Scientist: The surface this nanobody is modelled to cover spans strands, loops and a helix of a DUF6948 domain-containing protein from Sphingomonadales.

The target sequence is: MNDTNTTAAGKPVIVRTYSAGVHFGYLLERDGKEVRLASSRRLWRWYGAWTLSEIATSGLDTSKSKVAAPVEITLTEAIEIIDCTPEAVQSIEAAQWAA

The starting binder is: QLQLQESGPGLVKPSETLSLTCTVSGGSVSSYPYFWSWIRQPPGKGLEWIGHIIASGWTLYNPSLENRVTISVDTSKNQFSLKLSSVTAADTAVYYCARRNISTLDRLAFDYRGQGTLVTVSS

Co-folded model of the target and the binder:
């Protein structure tokens, strides 16, 4: 069965945008530079990692980092979409958010 | 109306593999934005999240179990499954399958859950 939807639907990613910051979320749809994310959390500030690749691989310091409350979002100018490891997802999801 | 039903052996010998299947009816395991989850409740204890899978096959497991857990999905049968290897008496529990909306962060906050099936690990 050729199932092209399975490569995109629902997987956890970090998205860097041209001018709207960095977001973690579950990829619902991609169309060119437009990316729809479920349960997306903006990474306002992160500690315990230097690069987005490190965040996506190993996560971040959950006590010091500032990760926003989740939203549904369409990002209109994504410039990179980085797949997250299970370890990274566990870390990012454990970060508390401000209401 | 969406319904979830667990099936599989209720008795498993130590060191063997616990294998359960969840059959989804009244909806599709291919639908999103949902996590298809396995949870368990050992006797006298609270619920423990085992892991979940999405329609594309991406999985996430409880770190305490991840070396022994495999969750899979079979869209042609509208089912998803749990295998837990190398079981011991500590794995005796009521096992539930459940659906959770991706936007819900609490891994134990489901919108639909099966009735549960007791699995006993015993010689």
């Amino acid at each position: 069965m050729n199932d092209t939807n399975t490569t995109a639907a629902g997987k956890p990613v970090i998205v860097r945008t041209y001018s709207a910051g960095v977001h973690f979320g579950y990829l619902l749809e991609r169309d060119g530079k437009e990316v729809r994310l479920a349960s997306s959390r903006r990474l306002w500030r992160w500690y315990g990692a230097w690069t987005l690749s490190e965040i996506a691989t190993s996560g971040l310091d959950t006590s010091k980092s500032k990760v926003a409350a989740p939203v549904e979002i369409t990002l209109t100018e994504a410039i990179e979409i980085i797949d997250c490891t299970p370890e990274a997802v566990q870390s990012i999801e454990a970060a508390q958010w401000a209401a | 109306q969406l319904q979830l039903q667990e099936s599989g052996p209720g008795l498993v010998k130590p060191s063997e593999t616990l294998s359960l299947t969840c059959t989804v009816s009244g909806g599709s395991v291919s639908s999103y934005p949902y996590f298809w989850s396995w949870i368990r409740q050992p006797p006298g204890k609270g619920l423990e999240w085992i892991g979940h899978i999405i329609a594309s096959g991406w999985t996430l497991y409880n770190p305490s179990l991840e070396n022994r857990v495999t969750i899979s999905v079979d869209t042609s049968k509208n089912q998803f499954s749990l295998k837990l290897s190398s079981v011991t008496a500590a794995d005796t529990a009521v096992y539930y399958c459940a659906r959770r909306n991706i936007s819900t962060l609490d891994r134990l906050a489901f919108d639909y859950r099966g009735q549960g099936t007791l699995v006993t690990v015993s010689s």

Colleague: Every structure and binding effect we discuss is inferred by computation, not observed. Edits always refer to the binder, and numbering runs sequentially along each chain, without an antibody scheme.

Scientist: Would you expect P33Y, in CDR1, to help the binder engage?

Colleague: Yes, it should help. The start has no reliable pose, whereas Tyr33 rests against target Leu28 and hydrogen-bonds to target Arg36. A ring with a polar tip plausibly suits that mixed patch. This becomes the working design.

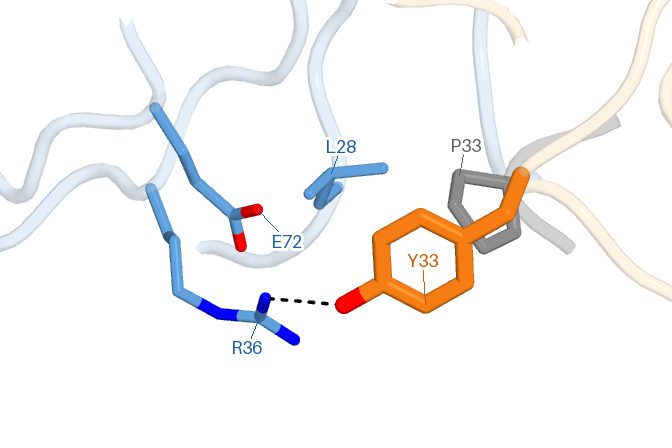
P33Y, with the old side chain gray, the new one orange, and target Leu28, Arg36 and Glu72 blue. Here and below, any dashes link polar atoms that lie close in one sampled model; only those that persist from model to model count as bonds in the text.

Scientist: Would S103E, in CDR3, count as affinity-maturing?

Colleague: No, predicted affinity erodes. Ser103 only grazes target Ser39 and Pro70, yet glutamate leaves the binder's placement uncertain. Its charge may be awkward to accommodate.

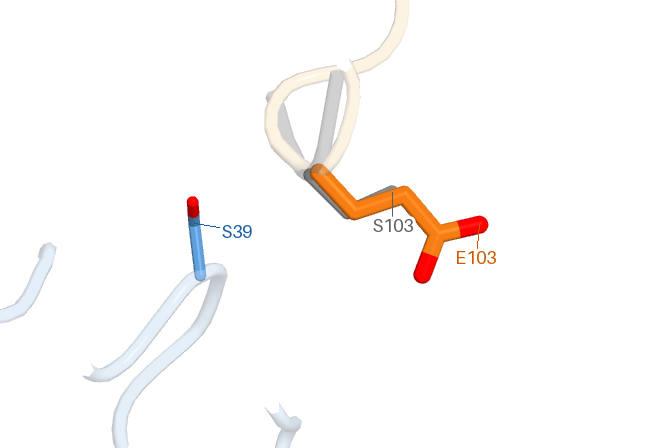
S103E overlaid on the earlier pose, beside target Ser39.

Scientist: Does Y33F+L105G favor binding or disfavor it?

Colleague: It strongly disfavors predicted binding, and no clear pose emerges. Phenylalanine lacks the hydroxyl for bonding to target Arg36, while glycine removes CDR3's packing against target Arg41 and Pro70. Either loss could matter.

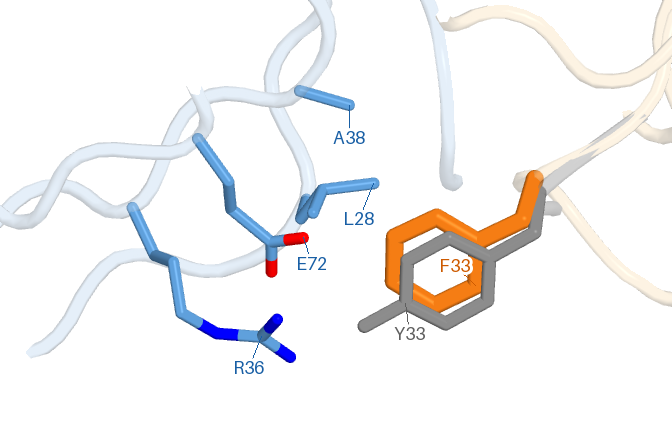
Y33F overlaid near target Leu28, Arg36 and Glu72.

Scientist: Should L60N, in CDR2, help engagement?

Colleague: No, it should hinder it greatly. Leu60 lies against Pro86 and Gln90 on the target's helix. Asparagine gives no dependable pose, suggesting this spot needs a nonpolar surface.

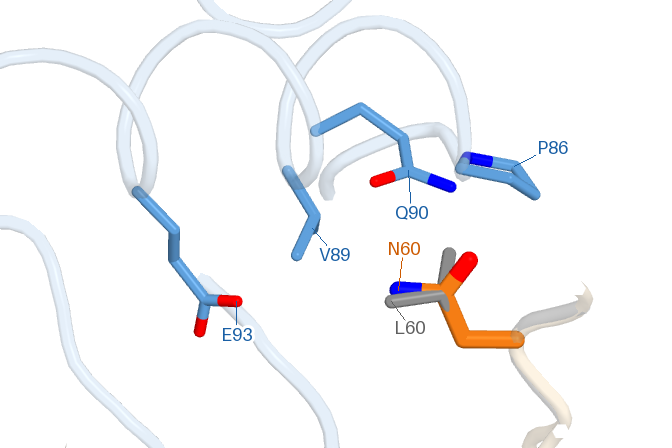
L60N overlaid near target Pro86 and Gln90.

Scientist: Would I54W, also in CDR2, mature affinity?

Colleague: No, expected affinity falls sharply. Ile54 sits against target Gly10, and with tryptophan the binder cannot be placed confidently. The double ring may be too bulky so near the target's backbone.

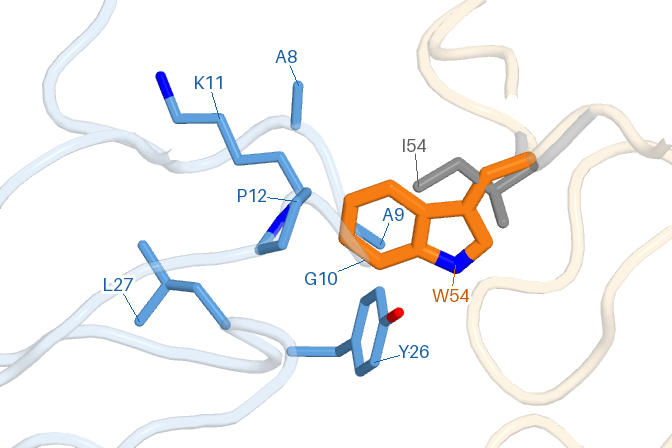
I54W overlaid near target Gly10, Pro12 and Tyr26.

Scientist: Does S103R favor binding?

Colleague: It is predicted to disfavor it. Serine's light touch on target Ser39 and Pro70 gives way to an uncertain pose. Taken with glutamate, this suggests long charged side chains of either sign fit poorly.

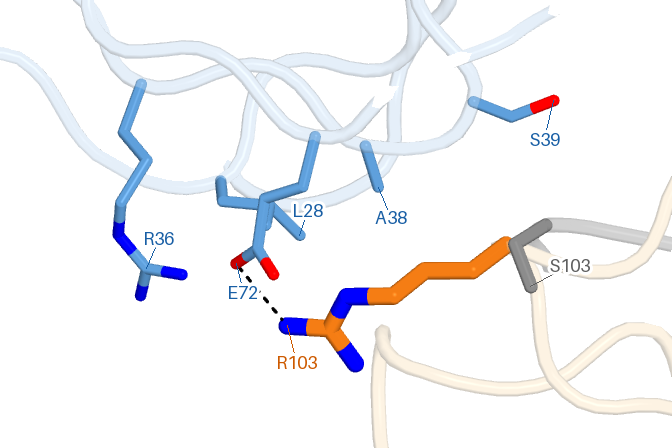
S103R with target Ala38, Ser39 and Glu72.

Scientist: Would you expect F35T, in CDR1, to help?

Colleague: No, it should hinder engagement severely. Phe35 packs against target Tyr26, while the threonine variant has no convincing pose. A short polar side chain probably cannot replace that contact between rings.

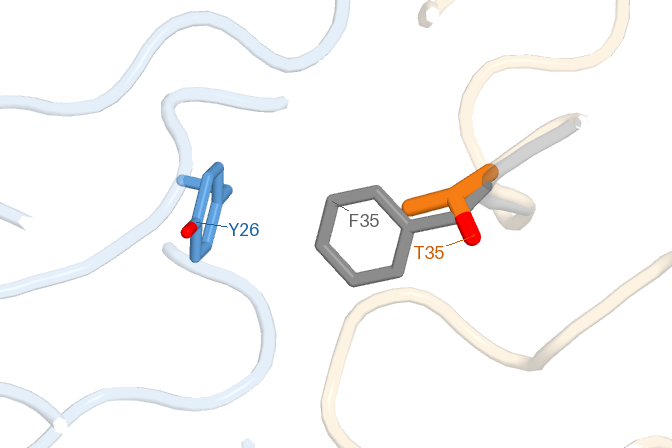
F35T overlaid beside target Tyr26.

Scientist: Is W58Y+L105Y affinity-maturing?

Colleague: No, computed affinity drops steeply, with the pose unresolved. In CDR2, Trp58 spans target Pro12, Pro86 and Val89, and Leu105 meets target Arg41 and Pro70. Tyrosine might underfill the first site or crowd the second.

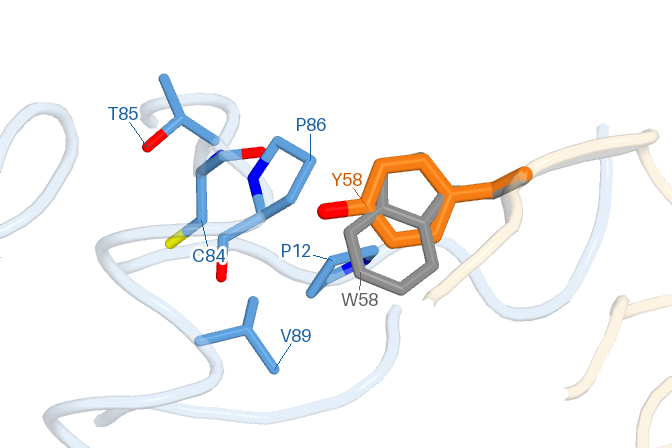
W58Y overlaid near target Pro12, Pro86 and Val89.

Scientist: Which way does L60M+S103G move binding?

Colleague: The prediction strongly disfavors it and offers no trustworthy pose. Leu60's branched contact with target Pro86 and Gln90 is traded for a flexible chain, and glycine may loosen CDR3 near target Ser39. Their effects cannot be separated.

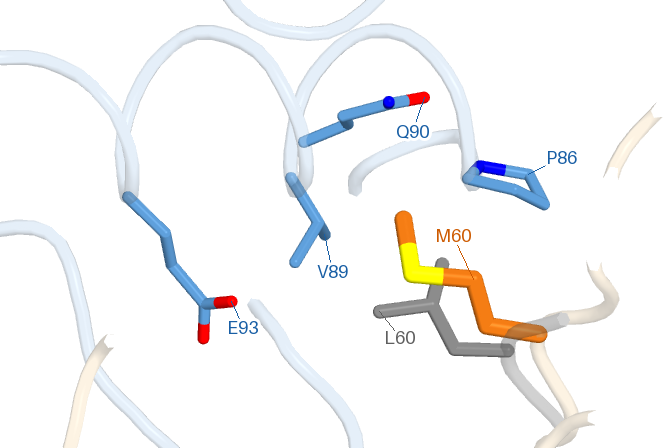
L60M with target Pro86, Val89 and Gln90.

Scientist: Should Y33S help the binder engage?

Colleague: No, it should hinder engagement, and the pose becomes doubtful. Serine keeps a hydroxyl but probably lacks tyrosine's reach toward target Arg36 and its surface for covering target Leu28.

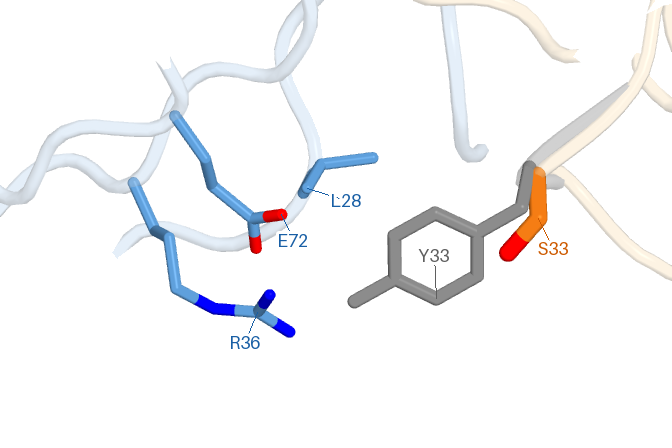
Y33S overlaid near target Leu28 and Arg36.

Scientist: Would S56T+S103R mature affinity?

Colleague: No, modelled affinity declines, without a firm pose. Ser56 in CDR2 hydrogen-bonds to the backbone of target Ala9, and Ser103 brushes target Ser39 and Pro70. S103R alone is similarly unfavorable, so threonine's effect is unclear.

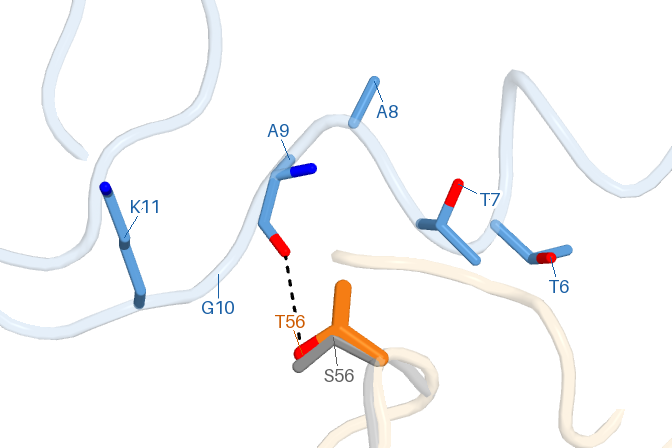
S56T with target Ala8, Ala9 and Gly10.

Scientist: Does F35N+S103K favor binding or disfavor it?

Colleague: It is expected to disfavor it heavily, and placement is unreliable. The ring against target Tyr26 disappears, and a long charged side chain replaces the serine near target Ser39. Both echo earlier losses, though neither is isolated here.

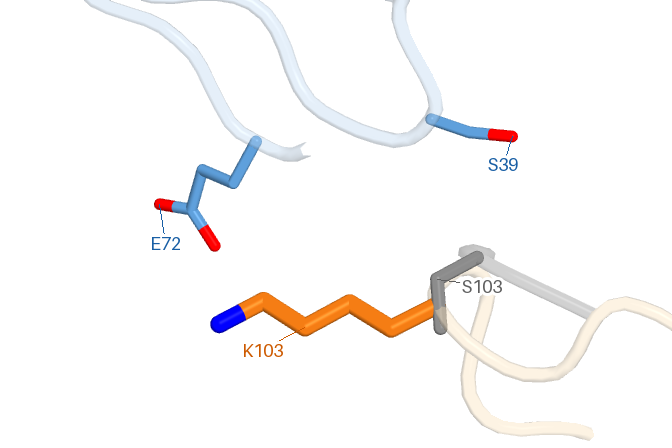
S103K overlaid near target Ser39 and Glu72.

Scientist: Would I54Y+S56K help engagement?

Colleague: No, it should hinder it. Tyrosine may crowd target Gly10 where isoleucine fits, and lysine may forfeit serine's bond to the target's Ala9 backbone. Without a credible pose, both explanations are tentative.

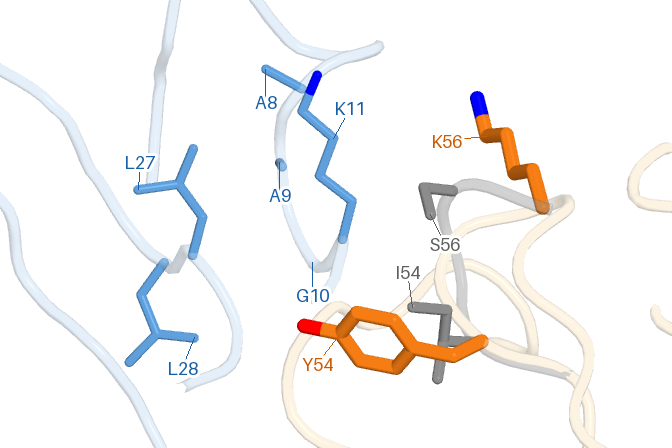
I54Y+S56K with target Ala9, Gly10 and Lys11.

Scientist: Is I102A, in CDR3, an affinity-maturing edit?

Colleague: No, it lowers predicted affinity and leaves the pose unsettled. Ile102 leans on target Tyr26 while its backbone hydrogen-bonds to target Ser39. Alanine could still make that bond, so lost packing seems the likelier cause.

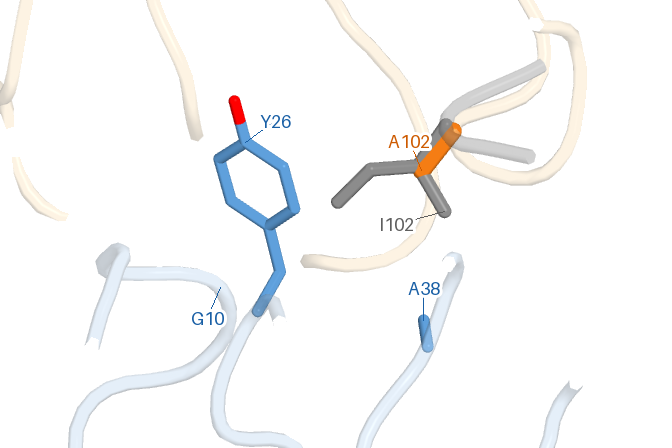
I102A overlaid near target Gly10, Tyr26 and Ala38.

Scientist: The working design still carries only P33Y. Does adding Y32L, in CDR1, favor binding?

Colleague: It favors predicted binding, and joins the working design. Leucine contacts target Ala9 and Leu28, just as tyrosine does. It may fit those nonpolar neighbors more neatly, but the contacts alone don't explain the gain.

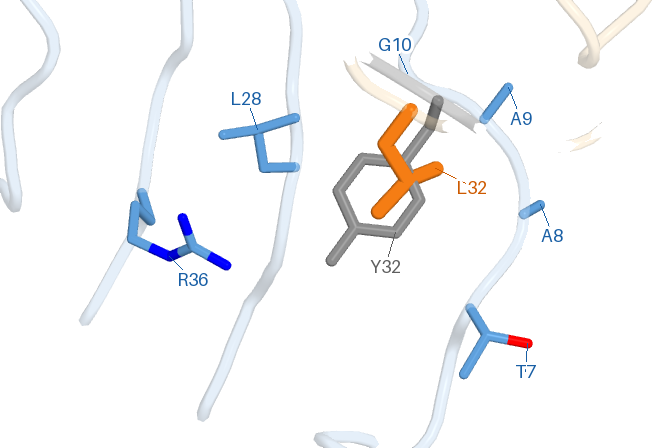
Y32L with target Ala9 and Leu28.

Scientist: Would you expect L32Q to help?

Colleague: No, modelled engagement seems about unchanged. Glutamine keeps leucine's partners, target Ala9 and Leu28, so the position apparently tolerates polarity. The working design retains Leu32.

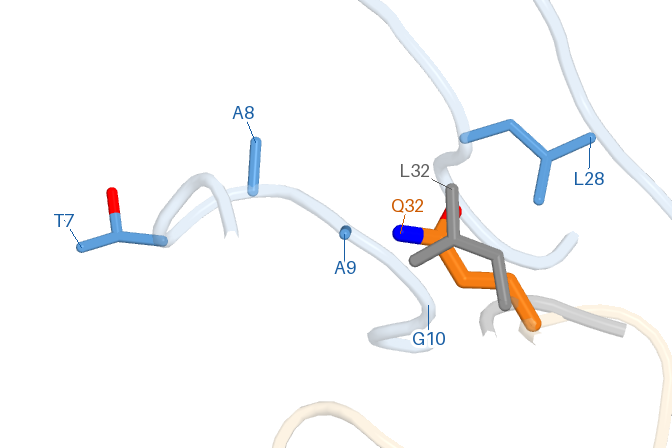
L32Q with target Ala9 and Leu28.

Scientist: Would F35V+I54Y mature affinity?

Colleague: No, predicted affinity erodes badly, with no secure pose. Valine removes the ring against target Tyr26. Ile54 now only skims target Gly10, Lys11, Pro12 and Tyr26, but that need not mean there is room for tyrosine. Either edit could be responsible.

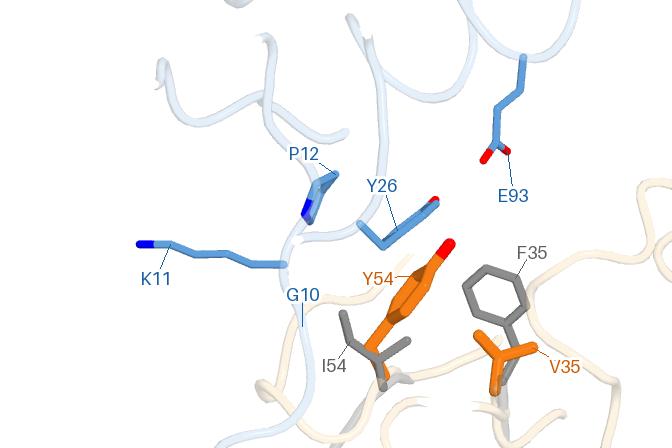
F35V+I54Y overlaid near target Gly10, Pro12 and Tyr26.

Scientist: Does Y61F+S103Y favor binding or disfavor it?

Colleague: It strongly favors predicted binding, and both edits enter the working design. Position 61, in CDR2, keeps its backbone hydrogen bond to target Gln90. Where Ser103 makes only glancing contact, Tyr103 lies across target Ala38, Ser39, Val71 and Glu72, and hydrogen-bonds to that glutamate. This broad, uncharged contact plausibly contributes, although neither edit is tested alone.

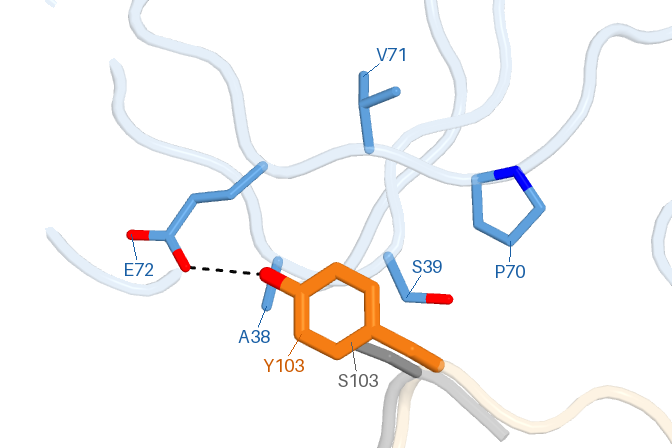
S103Y with target Ala38, Ser39, Pro70, Val71 and Glu72.

Scientist: Should I54D+L105F help engagement?

Colleague: No, it should hinder it greatly, and the pose is indeterminate. In the working design, Ile54 nestles against target Gly10 and Tyr26, and Leu105 against target Pro70. Aspartate may bury a charge, while phenylalanine may be too large.

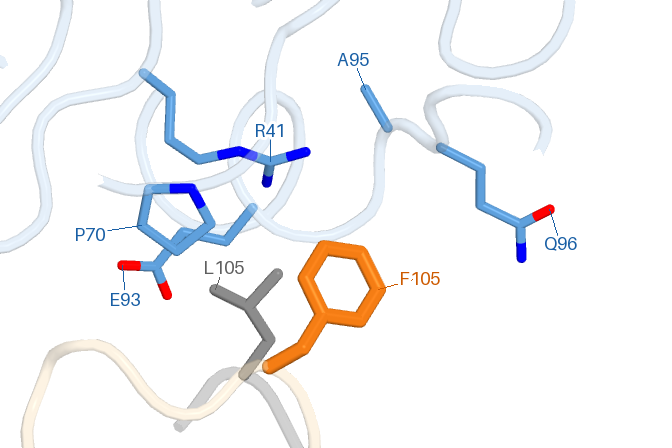
L105F overlaid near target Arg41 and Pro70.

Scientist: Which design comes out best overall?

Colleague: The one carrying Y32L+P33Y+Y61F+S103Y. Its predicted binding is far better than the start's, with moderate confidence in the modelled interface.

Its sequence is: QLQLQESGPGLVKPSETLSLTCTVSGGSVSSLYYFWSWIRQPPGKGLEWIGHIIASGWTLFNPSLENRVTISVDTSKNQFSLKLSSVTAADTAVYYCARRNIYTLDRLAFDYRGQGTLVTVSS

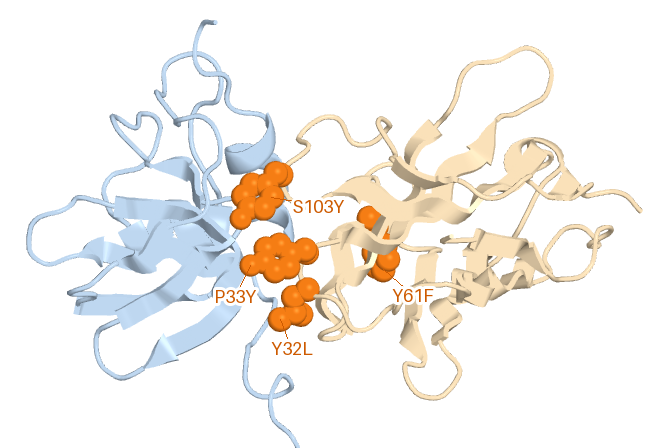
The final complex, with the target pale blue, the binder pale orange, and side chains differing from the start as orange spheres.

Scientist: So what does this target want from a binder?

Colleague: The predictions favor close nonpolar packing supported by hydrogen bonds. Binder Phe35, Ile54 and Ile102 gather around target Tyr26. Binder Trp58 and Leu60 cover the patch around target Pro86, and binder Leu105 meets target Pro70. Binder Tyr33 and Tyr103 supply rings with polar tips, both bonding to target Glu72 in the final model, a switch from target Arg36 for Tyr33. Along the helix, the binder's Phe61 backbone and Arg107 hydrogen-bond to target Gln90, and Arg107 forms a salt bridge with target Glu93. Binder position 32 accepts leucine or glutamine.

They argue against small replacements at binder positions 33, 35 and 102, asparagine at 60, great bulk at 54, and long charged side chains at 103. Keeping Ser56, Trp58 and Leu105 also looks prudent, though that evidence comes only from paired edits.